Side-chain replacements in an antibody Fv directed at a bacterial VRR-NUC domain-containing protein

Target, a VRR-NUC domain-containing protein: MARIPKHMNGGHDQVVKKLAGQLKQDGWQVKADLPNRKQPDPIGKKGRIPDIQATKLGRNKLIEVETPSTVNSHREQASTFRRSAAQKKNASFDLVLADDD

Starting Fv, numbered sequentially along each chain: VH: DVQLQESGPSLVKPSQTLSLTCSVTGDSTSIRDWSWIRKFPGNRLEYMGYVNDKGISIYNPSLKSRISITRDTSKNQYYLDLNSVTTEDTATYYCANRLGTYWGQGTLVTVSA VL: DIVLTQSPATLSVTPGNSVSLSCRASQSVGRKLHWYQQKSHESPRLLIKYASTLQSGIPSRFSGSGSGTDFTLSINSVETEDFGMYFCQQSDMFPFTFGGGTKLEIK

Predicted structure:
């Protein structure tokens, strides 16, 4: 996929699964916090695990999926991932909103 | 400085539901994912599943139809329910964080008629 | 599921000697391999995370090495408090899995 959307329909895990699948289809090596997927690497000194970590030809993506009810309480996590991506020239961080259940 | 403690019955009859509580005390704000792990007689360990900081649970497929892991953030507790137990579920049950840096003391649960 | 095979099953050692414990994975787990110690009537204690990183508070006589499928826990100059069970665990694919353990006992 050329761009990571700001919102996707479906619950948290459905959105993580859709994004991971779309990135894999587009040639990314995908790690995701889902059953039967390679787990993402820990990020920062607290060892936080992003929902999705993807790589392609030296490019890196970190993606977090939140819902309207969780996004504000998880700002520290998003900040950690955003800082990690900003320290690397070919890395990005995206936050994607899913639906509340 | 985090402390975990399991509580619940030590004896459960076959076909019943095994229900355990993990109580967390101390500064747990840096710990987001909480796990249940069990140790069978004969030193075999099984990672049962975990609940993440968004309240979403991930279960070992071997248990998925029988297991529920939930949390109550207002009480700083998380829970294991294992349905339809058999004697094969006799084990010491541990709660732990996902990274494995903190563990409860463990509680032996025996499934017997 | 990823199977972790630990060898030997039992290792007898005289205190002061050094030992190496093996863990082999049925497929690559990268560096997402962790080592635990469990003494009788105690909970598991994390020793090494991510193949080679020593956990805070663990004596430096413990070290880990390896990547992919072959991993080693080394204990230099074994002390009497080190006797017990040692387990490896992978966190590369869920379900996370443990090895069958190595019992370290006094010779």
């Amino acid at each position: 996929m050329a761009r990571i959307p700001k919102h996707m329909n479906g619950g948290h895990d459905q959105v993580v699964k859709k994004l991971a699948g779309q990135l894999k289809q587009d040639g990314w090596q995908v790690k995701a916090d889902l059953p039967n997927r390679k787990q993402p690497d820990p990020i920062g000194k607290k060892g936080r695990i992003p929902d999705i970590q993807a790589t392609k030809l030296g490019r890196n993506k970190l993606i977090e999926v939140e819902t309207p009810s969780t996004v504000n309480s998880h700002r520290e996590q998003a900040s950690t991932f955003r800082r990690s991506a900003a320290q690397k020239k070919n890395a990005s961080f995206d936050l994607v909103l899913a639906d509340d259940d | 400085d985090v402390q975990l403690q399991e509580s619940g019955p030590s004896l459960v009859k076959p076909s019943q539901t095994l229900s355990l509580t993990c109580s967390v005390t101390g500064d747990s704000t840096s710990i987001r994912d909480w796990s249940w792990i069990r140790k069978f007689p004969g030193n075999r360990l099984e990672y049962m599943g975990y609940v993440n900081d968004k309240g979403i649970s991930i279960y070992n497929p071997s248990l998925k139809s029988r297991i529920s892991i939930t949390r109550d953030t207002s009480k700083n507790q998380y829970y294991l329910d294992l349905n339809s137990v058999t004697t094969e579920d006799t084990a010491t049950y541990y709660c732990a964080n996902r990274l494995g840096t903190y563990w409860g003391q463990g509680t032996l649960v025996t499934v017997s008629a | 599921d990823i199977v972790l095979t630990q060898s030997p099953a039992t290792l007898s050692v005289t205190p002061g000697n050094s030992v190496s414990l093996s863990c082999r994975a049925s497929q690559s787990v990268g560096r997402k391999l962790h080592w635990y110690q469990q003494k009788s009537h105690e909970s598991p204690r994390l020793l090494i995370k991510y193949a080679s990183t020593l956990q805070s508070g663990i004596p430096s006589r413990f070290s880990g090495s390896g990547s992919g499928t072959d991993f080693t826990l080394s204990i230099n100059s074994v002390e009497t408090e080190d006797f017990g069970m040692y387990f490896c665990q992978q966190s590369d694919m869920f379900p996370f899995t443990f090895g069958g353990g190595t019992k370290l006992e006094i010779k």

None of these antibodies was made or assayed; all structures and effects on binding are computed predictions.

(1) The first variant carried glutamine in place of heavy-chain Tyr50, which hydrogen-bonded to target Asp33, and isoleucine in place of heavy-chain Leu99, which grazed target Lys46 and Gly47. The pair was predicted to be deleterious. Gln50 scarcely reached Asp33, Ile99 made no stable contact, and light-chain Phe94 lost its backbone hydrogen bond to target Asn36. The lost hydrogen bonds may explain the result.

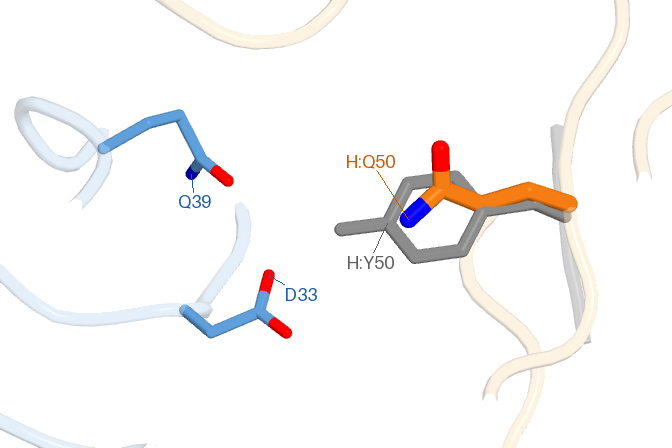
Glutamine (orange, new) in place of heavy-chain Tyr50 (gray, old), with target Asp33 and Gln39 (blue). Dashes in these pictures mark polar contacts in a single prediction; the text follows the consensus of the predictions, so the two can differ.

(2) Histidine was put in place of heavy-chain Ile56, which rested against target His12 and Asp13, and asparagine in place of heavy-chain Arg98, which formed a salt bridge with target Asp33, hydrogen-bonded to Gln39 and lay against Ile49. The calculation strongly disfavored this variant and gave no reliable binding geometry. Loss of the arginine's interactions was a plausible cause, although the replacements could not be separated.

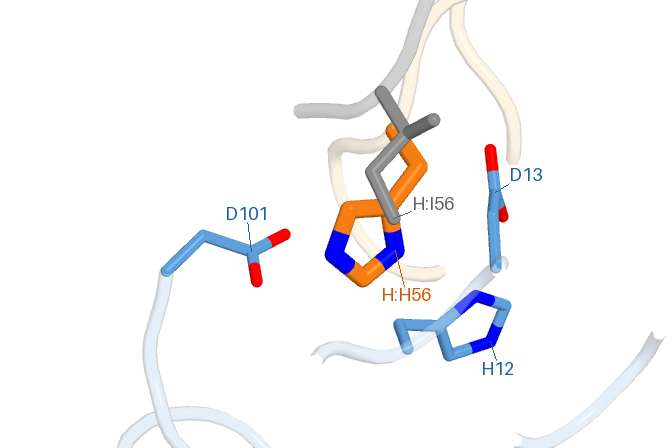
Histidine in place of heavy-chain Ile56, with target His12, Asp13 and Asp101.

(3) Tryptophan in place of heavy-chain Ile58, which contacted target Pro35, was combined with valine in place of heavy-chain Arg98, the partner of target Asp33, Gln39 and Ile49. The combination was computed to be highly unfavorable, and the complex could not be modelled with confidence. Removal of Arg98 was again suspect, leaving the effect of tryptophan unknown.

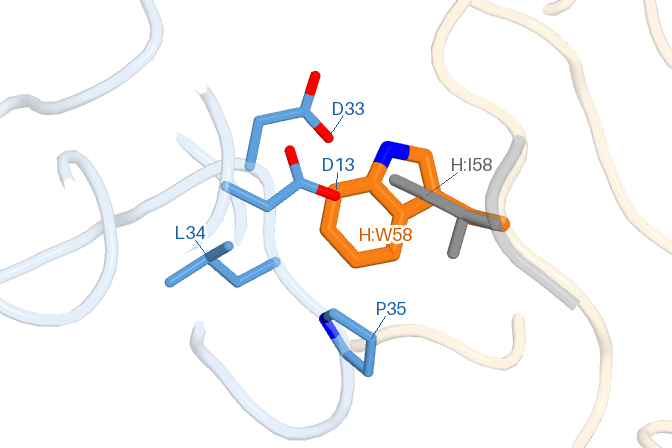
Tryptophan in place of heavy-chain Ile58, with target Asp13, Asp33, Leu34 and Pro35.

(4) Asparagine was introduced in place of heavy-chain Lys54, which lay against target His12 and His74 and formed salt bridges with Asp51, Glu64 and Glu66. This was predicted to be deleterious. Asn54 hydrogen-bonded to both histidines, but a short, neutral amide apparently could not substitute for a positive charge reaching into the acidic cluster.

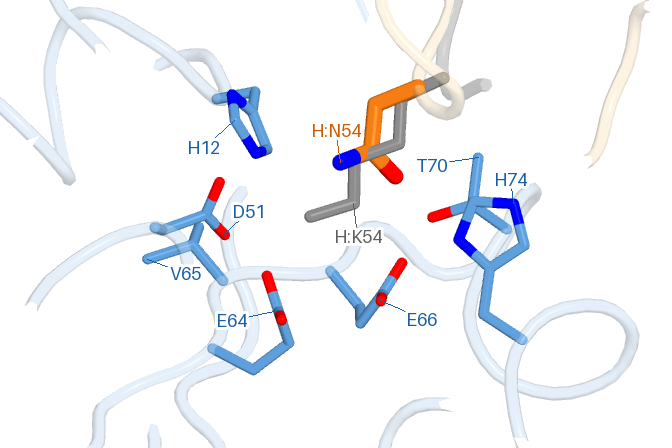
Asparagine in place of heavy-chain Lys54, with target His12, Asp51, Glu64, Val65, Glu66, Thr70 and His74.

(5) This variant had arginine in place of heavy-chain Asp53 and aspartate in place of light-chain Met93. Asp53 had hydrogen-bonded to target Gln77 and, through backbone, to His74; Met93 had lain along target Asn36, Arg37 and Lys38. It was strongly disfavored by the calculation. No dependable structure emerged, so contacts could not show whether the charge reversal or the loss of methionine mattered more.

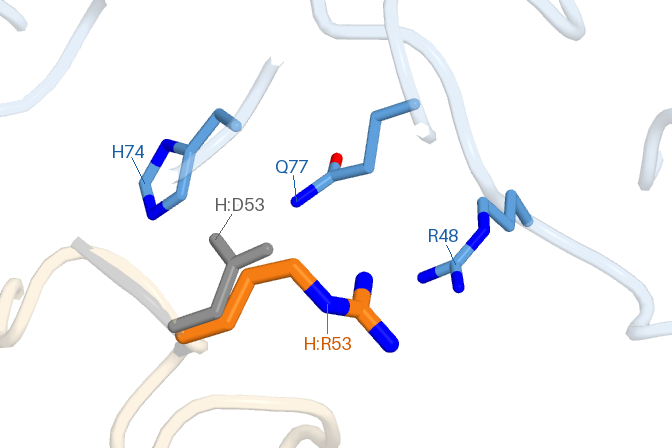
Arginine in place of heavy-chain Asp53, with target Arg48, His74 and Gln77, the variant being overlaid on the earlier design's pose.

(6) Tyrosine was tried in place of heavy-chain Ile58, which touched target Pro35. The replacement was predicted to be beneficial, and the variant became the incumbent. Tyr58 kept the Pro35 contact while also packing against and hydrogen-bonding to target Asp13. Elsewhere, heavy-chain Lys54 gained contact with target Thr70, and light-chain Lys32 with target Gln39. A ring tipped with a hydroxyl probably suited a site offering both a proline and a carboxylate.

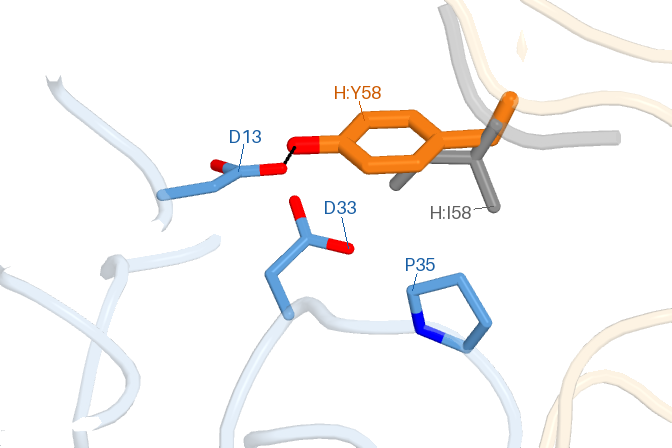
Tyrosine in place of heavy-chain Ile58, with target Asp13, Asp33 and Pro35.

(7) The incumbent received isoleucine in place of heavy-chain Arg98, which engaged target Asp33, Gln39 and Ile49. This alone was computed to be highly unfavorable, leaving no credible binding geometry. Isoleucine can supply neither a salt bridge nor a side-chain hydrogen bond, and loss of these interactions could also have accounted for variants 2 and 3.

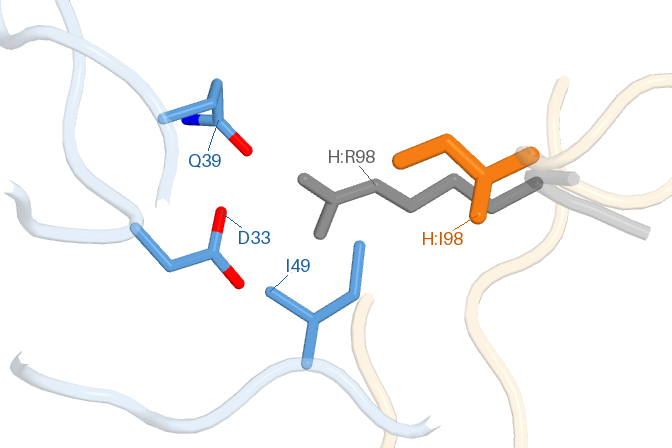
Isoleucine in place of heavy-chain Arg98, with target Asp33, Gln39 and Ile49.

(8) Arginine in place of heavy-chain Tyr50, hydrogen-bonded to target Asp33, was paired with serine in place of heavy-chain Leu99, which by then rested on target Gly47. The calculation favored the pair, and both were carried forward in the new incumbent. Arg50 formed a salt bridge with Asp33, whereas Ser99 had no persistent target contact. The added charge pairing was a likely reason, though this variant did not isolate it.

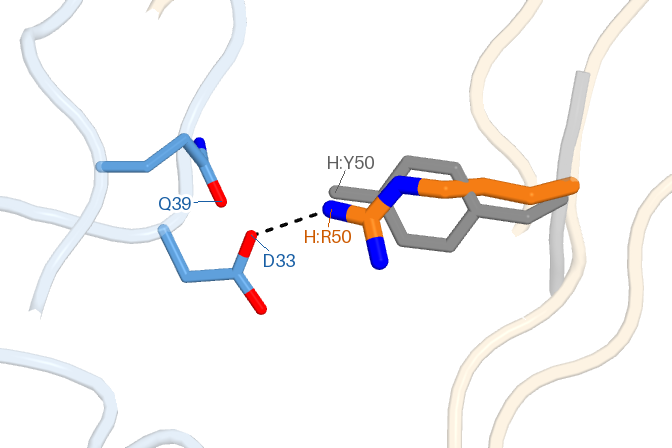
Arginine in place of heavy-chain Tyr50, with target Asp33 and Gln39.

(9) Serine was put in place of heavy-chain Ile31, which had no stable target contact, and asparagine in place of heavy-chain Arg32, which sat near the like-charged target Arg48. The change was predicted to be neutral, and the incumbent stood. Ser31 only brushed target Arg48 and Gln77, and Asn32 made no lasting contact, suggesting that the apparent repulsion had cost little.

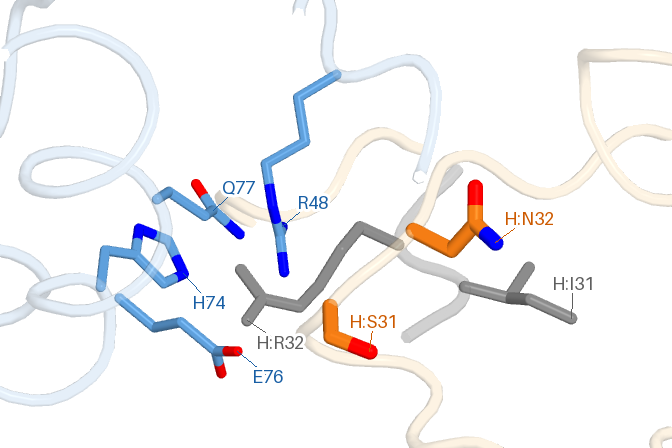
Serine and asparagine in place of heavy-chain Ile31 and Arg32, respectively, with target Arg48, His74, Glu76 and Gln77.

(10) This variant had threonine in place of heavy-chain Asp53, which bonded to target His74 and Gln77 but lay near acidic Glu64, and isoleucine in place of heavy-chain Tyr58, which contacted target Asp13 and Pro35. It was computed to be unfavorable. Thr53 retained only the Gln77 hydrogen bond and Ile58 only the Pro35 contact, while heavy-chain Ile56 also lost touch with Asp13. Giving up the tyrosine probably contributed, in keeping with variant 6; the threonine's share was unresolved.

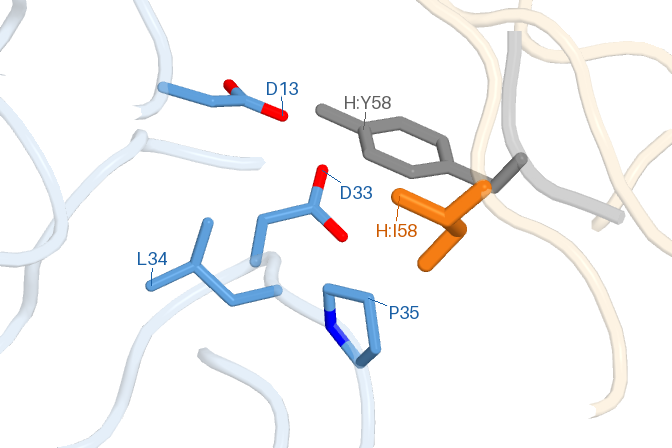
Isoleucine in place of heavy-chain Tyr58, with target Asp13, Asp33, Leu34 and Pro35.

(11) Tyrosine was restored in place of heavy-chain Arg50, which was salt-bridged to target Asp33. The calculation disfavored the reversion. Tyr50 offered only a hydrogen bond, and contacts of heavy-chain Arg98 with target Ile49 and light-chain Met93 with target Arg37 lapsed. Because heavy-chain Ser99 remained, this comparison isolated an advantage of arginine, probably its charge.

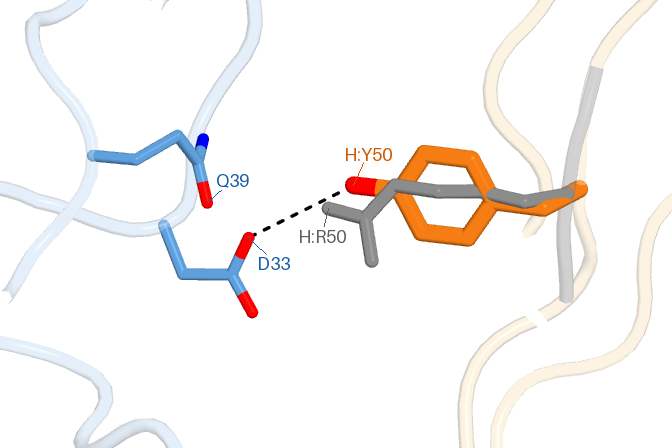
Tyrosine in place of heavy-chain Arg50, with target Asp33 and Gln39.

(12) Glutamate was introduced in place of both heavy-chain Ser30, which touched target Lys46, and heavy-chain Arg32, near target Arg48. The net effect was predicted to be neutral, and neither was kept. Glu32 formed a salt bridge with Arg48, but Glu30 left Lys46 and merely skimmed target Ser73. The changes may have offset each other, or the new bridge may have been worth little in competition with water.

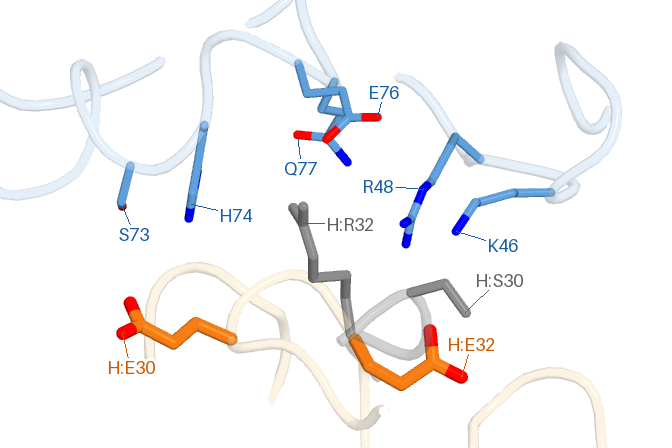
Glutamate in place of heavy-chain Ser30 and Arg32, with target Lys46, Arg48, Ser73, His74, Glu76 and Gln77.

(13) Threonine alone was tried in place of heavy-chain Arg32, the neighbor of target Arg48. The calculation neither favored nor disfavored it, and the incumbent remained. Thr32 hardly met Arg48, and packing of heavy-chain Asp53 on target His74 and heavy-chain Ile56 on target Asp13 was lost. With variants 9 and 12, this suggested that charge at position 32 mattered little.

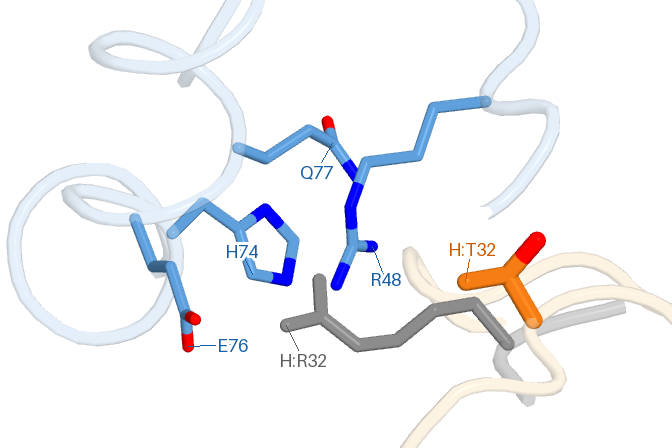
Threonine in place of heavy-chain Arg32, with target Arg48, His74, Glu76 and Gln77.

(14) Lysine in place of heavy-chain Arg50, the partner of target Asp33, accompanied asparagine in place of light-chain Asp92, which had a salt bridge to target Lys38 and a backbone hydrogen bond to Gln39. The pair was predicted to be deleterious. Lys50 preserved its salt bridge. Asn92 kept only the backbone bond, and light-chain Ser28 also lost its hydrogen bond to Lys38. Weaker engagement of Lys38 was a plausible cause, but a cost from Lys50 was not excluded.

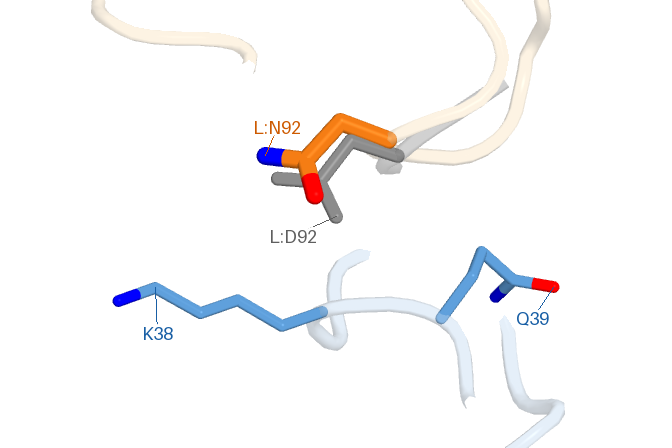
Asparagine in place of light-chain Asp92, with target Lys38 and Gln39.

(15) Leucine was put in place of heavy-chain Asp53, hydrogen-bonded to target His74 and Gln77, and glycine in place of light-chain Phe94, which lay on target Pro35 and bonded backbone to backbone with Asn36. This was computed to be highly unfavorable. Leu53 still touched His74 but made no hydrogen bonds, and Gly94 only grazed Asn36. Lost polar bonds, lost aromatic packing and a more flexible loop could each have contributed.

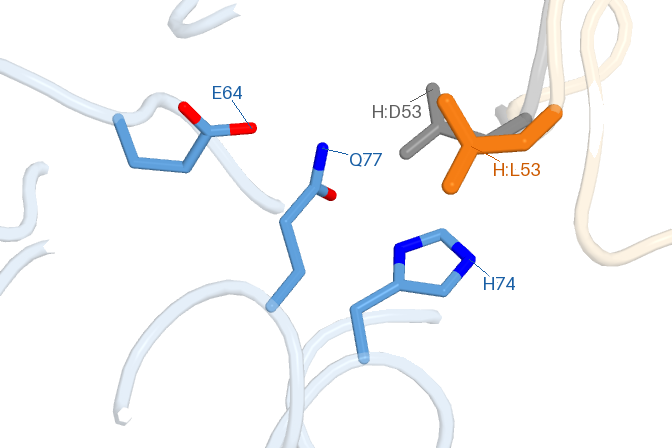
Leucine in place of heavy-chain Asp53, with target Glu64, His74 and Gln77.

The best design overall was variant 8, carrying heavy-chain Arg50, Tyr58 and Ser99. The calculation favored it greatly over the starting Fv, with moderate confidence in the modelled interface.

Final Fv: VH: DVQLQESGPSLVKPSQTLSLTCSVTGDSTSIRDWSWIRKFPGNRLEYMGRVNDKGISYYNPSLKSRISITRDTSKNQYYLDLNSVTTEDTATYYCANRSGTYWGQGTLVTVSA VL: DIVLTQSPATLSVTPGNSVSLSCRASQSVGRKLHWYQQKSHESPRLLIKYASTLQSGIPSRFSGSGSGTDFTLSINSVETEDFGMYFCQQSDMFPFTFGGGTKLEIK

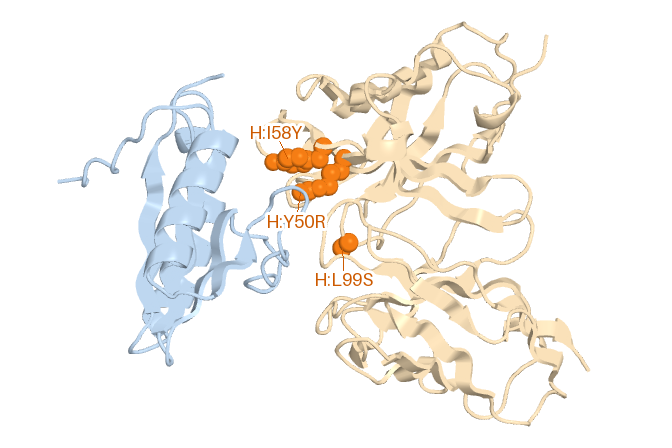
The final complex, with the target pale blue, the antibody pale orange and side chains differing from the start as orange spheres.

The predictions favored long, positively charged side chains facing the target's acidic residues: heavy-chain Arg98 and Arg50 at target Asp33, and heavy-chain Lys54 at target Asp51, Glu64 and Glu66. Neutral residues at these positions were disfavored, most severely at 98. At heavy-chain position 58, tyrosine spanning target Asp13 and Pro35 was preferred to isoleucine.

Less certainly, since they were only replaced in pairs, the predictions favored keeping heavy-chain Asp53 for hydrogen bonding at target His74 and Gln77, light-chain Asp92 as an acid opposite target Lys38, and light-chain Met93 and Phe94 as large nonpolar groups along target Pro35 to Arg37. Changing heavy-chain positions 30 to 32 brought no predicted gain, even with a new salt bridge, and heavy-chain Ser99 had no demonstrated benefit of its own.